Biochemist: The site on this bacterial response regulator mixes hydrophobic side chains with charged ones, mostly acidic. How does a nanobody cover the greasy surface without burying unpaired charges?

The target sequence is: MTEPIKILIVDDEEDFCFFVHKNLTNTGKFEVYVATNGKYGLELAQTKKPDMILLDLIMPDMSGDEVAQALKNNSETENIPITFLTALVTREDSSDGVMKKIGEKYFIAKPVRTLELVGAIVERLEGC

The starting nanobody is: QVQLQESGGGLVQAGGSLRLSCAASGNNFRLGAAGWYRQAPGKEREFVAGINIIDSTDYADSVKGRFTISRDNAKNTVYLQMNSLKPEDTAVYYCAVKARNRDYPSEITLYWGQGTQVTVSS

Computed backbone of the complex, before any changes:
């Protein structure tokens, strides 16, 4: 594969960011960027043009909702797919997949296993 | 828009091999999942092989071990290597490709090729 899938993670939990970066990079299919605050997340979204953003809702400087709104209000980033990856959504083990659509937003509960996260990324990017 | 050009079909004796190609062209797009389907005379179109955006593959039972799907993302091309061909593989083969517009990456469109004839003689 000559063009890796670019993933931006915006999450203030440094240990979680390290986990996701290491595990996705180790698949050999992803190029992963990390921002531990919303302001840097907005900067990386614009400069790196990721294929998808994994975004936590609770962060000290900007909430995930505020970051998402800023991304949608900027013509250079408004069309980047966002999936919220957060502890604020409970995991349900009743059916297929770990990603839920609530209204127009997509959510994955933390914690998430690497295989589950990769599957959710593929599903989000393939439109399944 | 994305346009698909299929090639590599033709006539081959049983036991032979063919390699189908499906080249995608267009502006500012990224290929997603792709696959090959086939339709024999008087039959419905059936799935043959698929490949997703992380190169995981899937095959119809009738072709497992004989056919291999692959792709070259630098060339925006999807391939089907068909080995140990049988007369029952005779069909028109269609590629199907999902593509994303890089400016609107949440918009995914499914495209079909025109079909290429594969004929396997006994």

Structural biologist: Every gain, loss or tie I describe is a computed estimate rather than a measurement, and so is every structure. Numbering is sequential along each chain, with no antibody scheme, and residues are the nanobody's unless I assign them to the target.

At the start, I53 and I54 in CDR2 together cover target I5, K29, F30, V122, L125 and E126, while D55 pairs with target K29. R30 in CDR1 and R102 in CDR3 form salt bridges with target E3.

Biochemist: What does S56→I/K98→R/P105→G/I108→V do?

Structural biologist: It comes out ahead in the prediction and becomes the reference, the design we build on. In CDR3, R98 rests against target C128, which lysine only grazes. G105 trades proline's packing for a backbone hydrogen bond to target N79, and V108 touches target G127 as well as E126. Position 56 has no stable contact either way. R100 also moves from target L125 to target N79 and P81, so the loop seems to resettle, but no single swap can take the credit.

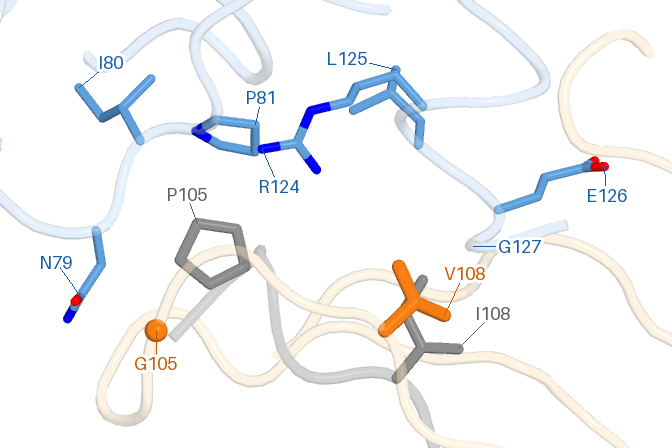
I108→V and P105→G near target N79, P81, E126 and G127, with old side chains gray, new ones orange and target residues blue. Only one of the repeated predictions is pictured each time, with dashes for its possible hydrogen bonds; the text follows the consensus of the predictions, so the two can differ.

Biochemist: And V108→L alone?

Structural biologist: That is computed to be strongly unfavorable. Valine lies against target E126 and G127, whereas the leucine mutant cannot be placed reliably. The longer side chain may fit poorly in this particular arrangement of the loops.

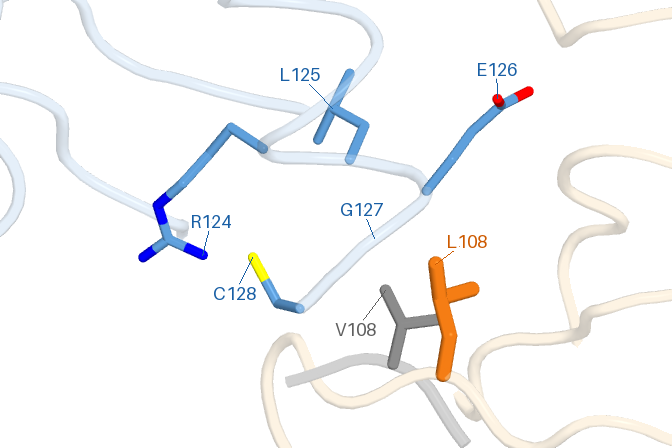
V108→L beside target residues R124 through C128.

Biochemist: What about N52→H/I54→L/D55→E in CDR2?

Structural biologist: The modelled interface deteriorates sharply. In the reference, N52 grazes target V122 and E126, I54 sits against target K29 and V122, and D55 pairs with that lysine. The mutant has no dependable pose. Two swaps preserve chemical character, so shape and reach may matter, though the bulkier histidine could equally be responsible.

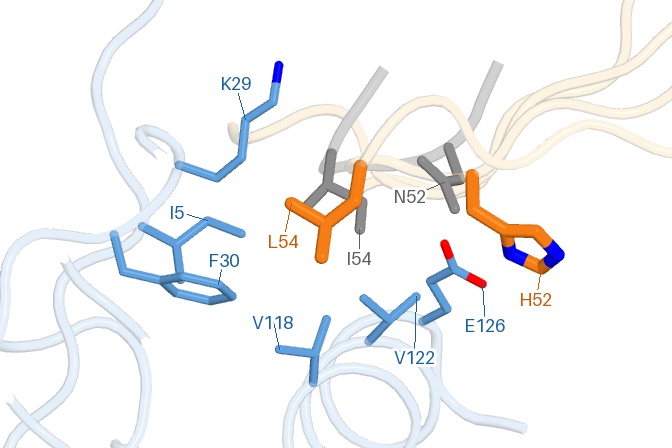
I54→L and N52→H near target K29, F30, V122 and E126.

Biochemist: How does R30→H/N52→S/D55→N/E107→Q fare?

Structural biologist: It is far inferior by the score, with no trustworthy placement. R30 hydrogen-bonds to the backbone of target E3, while D55 and E107 form salt bridges with target K29 and R124, respectively. Amides cannot keep those charge pairs, and histidine lacks arginine's reach. Any of these losses, or the smaller residue at 52, could contribute.

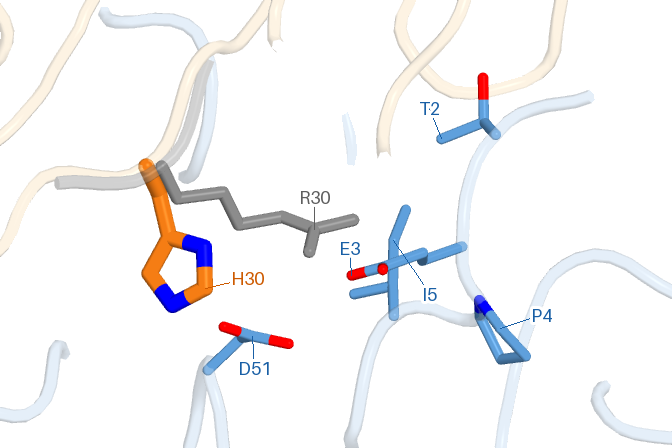
R30→H near target E3, I5 and D51, with the mutant laid onto the earlier pose.

Biochemist: And A33→R in CDR1?

Structural biologist: It is predicted to be helpful and joins the reference. Alanine already touches target E126; R33 keeps that contact and adds a backbone hydrogen bond to it. Positive charge plausibly suits this acidic neighborhood, although no salt bridge appears.

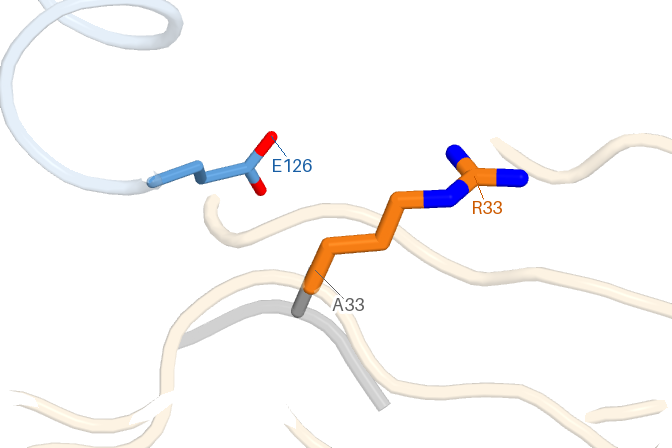
A33→R beside target E126.

Biochemist: What happens with N28→S/G32→K/V108→L?

Structural biologist: The modelled interface improves, and all three swaps carry forward. Where glycine only brushes target E126, K32 lies against target G127 and hydrogen-bonds to the backbone of target C128. L108 contacts target E126, and position 28 still has no steady partner.

The pose shifts too. L31 meets target I5, I54 gains a backbone hydrogen bond to target K29, and R98 pairs with target E126. R30 loses its salt bridge to target E3, and R33 its hydrogen bond. Since leucine at 108 is unfavorable alone, its effect appears to depend on the accompanying CDR1 swaps.

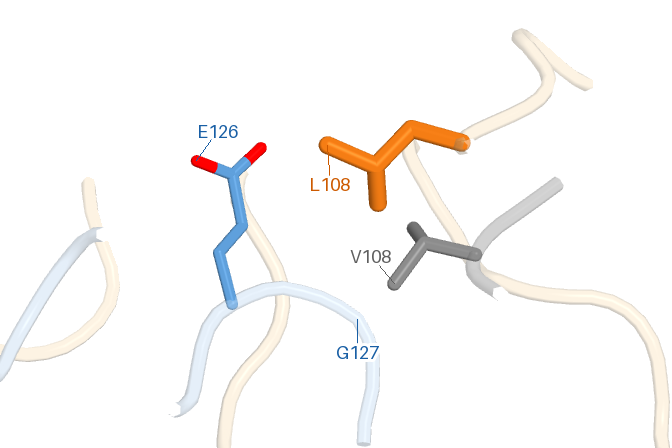
V108→L near target E126 and G127, with the old binder laid onto the new pose.

Biochemist: What about R33→A/D55→G/A99→S?

Structural biologist: That mutant comes out far behind in the prediction and finds no reliable pose. R33 and A99 make only glancing contacts in the reference, but D55 now hydrogen-bonds to target T2. Glycine removes that side chain and may loosen CDR2, though its effect is not isolated.

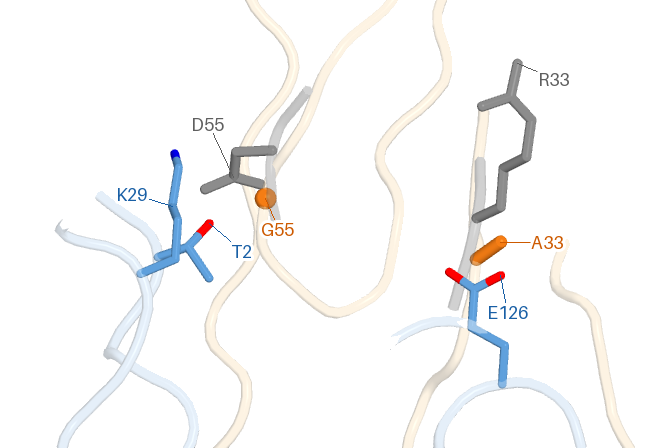
D55→G and R33→A with target T2, K29 and E126.

Biochemist: And I54→Q/R100→Y/L108→F?

Structural biologist: It is predicted to be very harmful, leaving the placement uncertain. Glutamine puts a polar group where I54 nestles among target I5, K29, F30 and V122. Tyrosine removes the arginine that hydrogen-bonds to the backbone of target E126, and phenylalanine adds bulk beside that same residue. Each is a plausible cost.

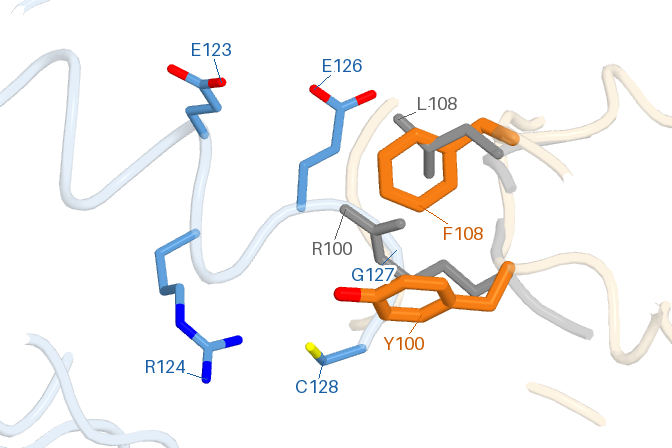
R100→Y and L108→F near target E126, G127 and C128, with the mutant laid onto the earlier pose.

Biochemist: How about R98→Y/R100→K/L108→V?

Structural biologist: By the score it is much inferior, and no convincing pose emerges. Tyrosine cannot replace the salt bridge from R98 to target E126, and valine has less reach than L108 toward that glutamate. Lysine keeps the charge at 100, but that does not rescue this combination.

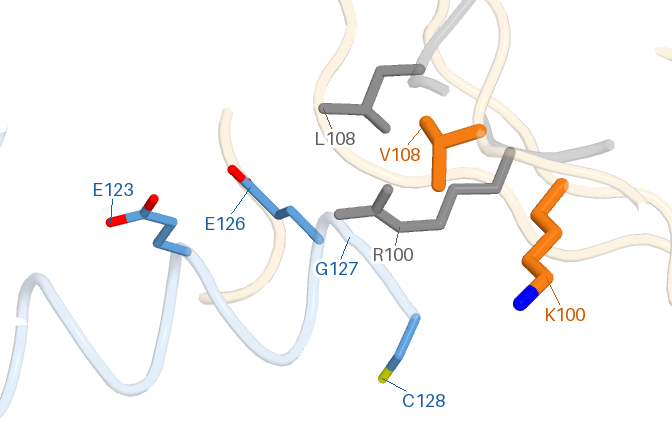
R100→K and L108→V beside target E123, E126, G127 and C128.

Biochemist: What does K32→G/R98→K/L108→I give?

Structural biologist: Restoring these starting residues is computed to be highly unfavorable. G32 loses lysine's hold on target G127 and C128, and K98 merely skims target E126, though I108 still rests on it. The pose shifts, breaking L31's contact with target I5 and I54's hydrogen bond to target K29. New links from R102 to target D51 and from G105 to target N79 apparently do not compensate.

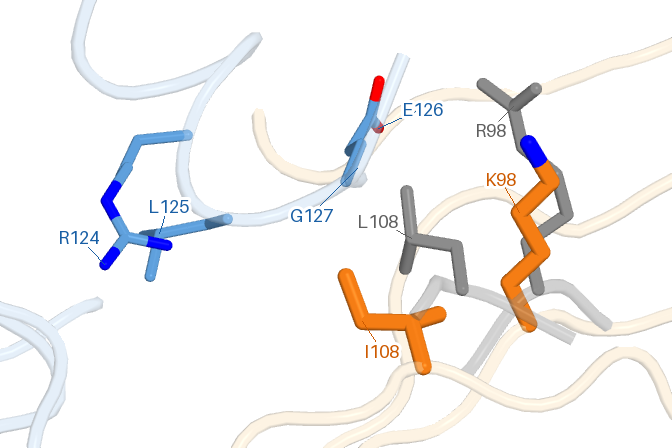
L108→I and R98→K near target R124 through G127, with the old binder laid onto the new pose.

Biochemist: And R100→L by itself?

Structural biologist: The modelled interface deteriorates severely, with no dependable pose. R100 hydrogen-bonds to the backbone of target E126 and lies along target G127, with which it shares a main-chain hydrogen bond. Carbonyls at a helix end often welcome positively charged donors, and leucine's side chain offers neither charge nor donor. That probably explains the cost of this lone swap.

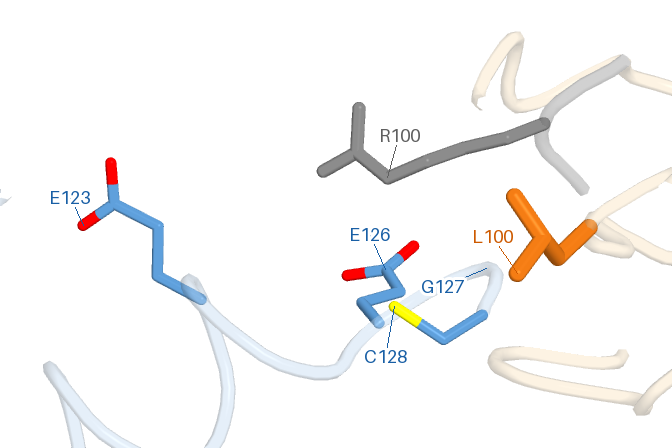
R100→L near target E126, G127 and C128, with the mutant laid onto the earlier pose.

Biochemist: What about K32→R/D55→G/R98→S/A99→S?

Structural biologist: It falls well behind in the prediction. R32 keeps the charge but none of lysine's steady contacts, G55 loses the bond to target T2, and S98 cannot form a salt bridge with target E126, which both serines only graze. The pose moves and L31 leaves target I5, so the damage may be shared.

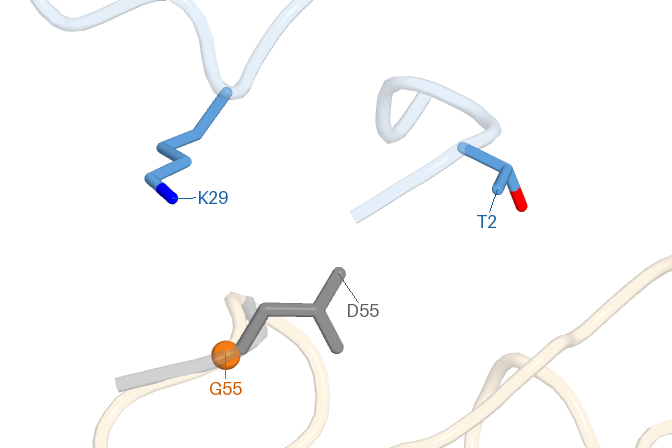
D55→G beside target T2 and K29.

Biochemist: How does R30→N/L31→I/Y104→P/L108→M do?

Structural biologist: This set is predicted to be markedly harmful, and the mutant cannot be placed with confidence. Asparagine gives up the charge R30 uses to pair with target D51. Isoleucine moves the branch point at 31, where leucine touches target I5 and shares a main-chain hydrogen bond with target G127. Y104 has no steady contact to lose, but proline or M108 could also disturb CDR3.

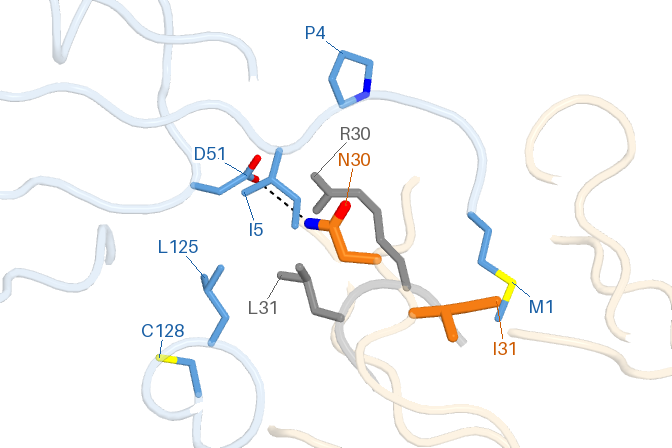
L31→I and R30→N near target I5, D51, L125 and C128.

Biochemist: And K32→H/R100→K/L108→W?

Structural biologist: It is computed to be very unfavorable, without a reliable pose. All three positions contact the target's end, E126 through C128. Histidine and lysine may miss the backbone hydrogen bonds made by K32 and R100, while tryptophan may crowd the site.

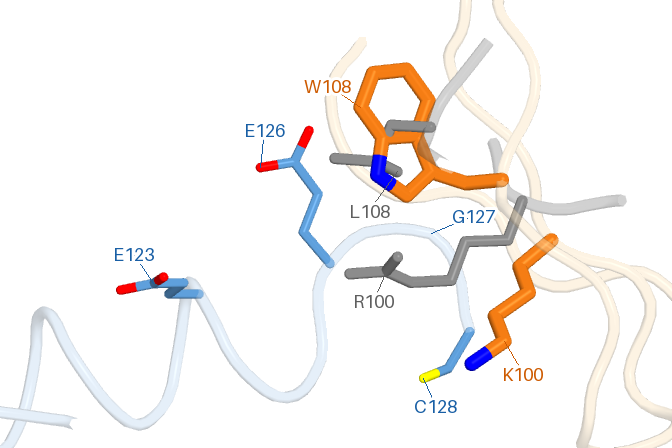
R100→K and L108→W near target E126, G127 and C128, with the mutant laid onto the earlier pose.

Biochemist: What about A34→V/Y104→R/G105→P?

Structural biologist: It is superior by the score and becomes the reference. None of these positions steadily touches the target before or after, and R98 loses its salt bridge to target E126. The contacts do not explain the gain.

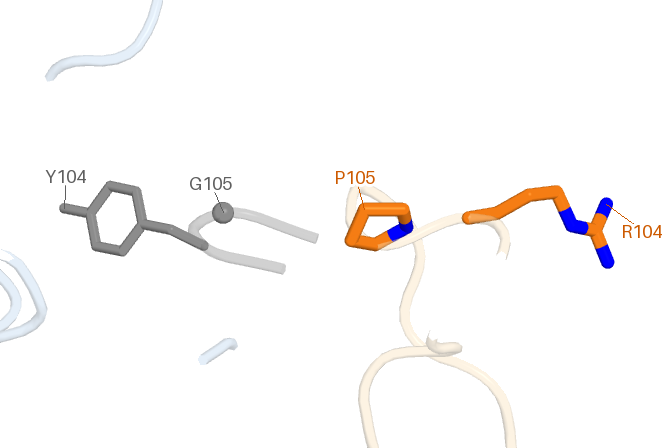
Y104→R and G105→P, with the old binder laid onto the new pose and no target residue close enough to draw.

Biochemist: Which design is best overall?

Structural biologist: That one, which is far ahead of the start in the prediction and has a confidently modelled interface. It carries N28→S/G32→K/A33→R/A34→V/S56→I/K98→R/Y104→R/I108→L, with proline restored at 105.

Its sequence is: QVQLQESGGGLVQAGGSLRLSCAASGNSFRLKRVGWYRQAPGKEREFVAGINIIDITDYADSVKGRFTISRDNAKNTVYLQMNSLKPEDTAVYYCAVRARNRDRPSELTLYWGQGTQVTVSS

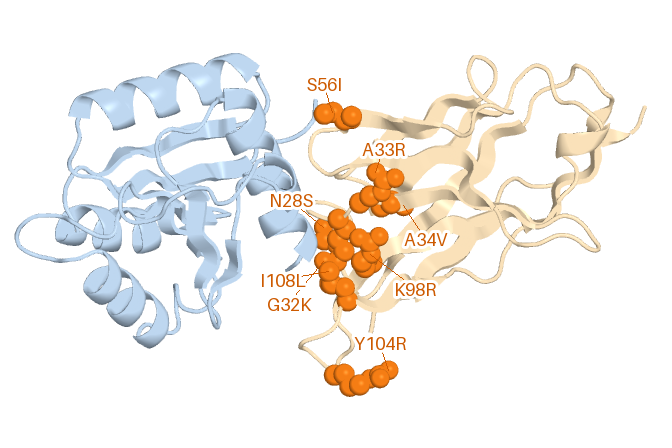
The whole final complex, with the target pale blue, the binder pale orange and side chains that differ from the start as orange spheres.

Biochemist: So what does this target want from a binder?

Structural biologist: The predictions favor an aliphatic center, with L31, I53 and I54 covering target I5, V122 and L125, and the isoleucines adding backbone hydrogen bonds to target E126 and K29. Around it they favor matched polar groups: positive R30 for target D51, D55 for target T2, and R100 for the backbone of target G127, against which L108 also rests.

The clearest single-swap evidence supports arginine over leucine at 100 and over alanine at 33. Leucine at 108 is favored in company with S28 and K32, but not alone. The predictions argue against removing the rim's charges, making 54 polar or putting aromatics at 108, although those warnings come from combined swaps. Even a conservative swap needs judging in the context of its neighboring loops.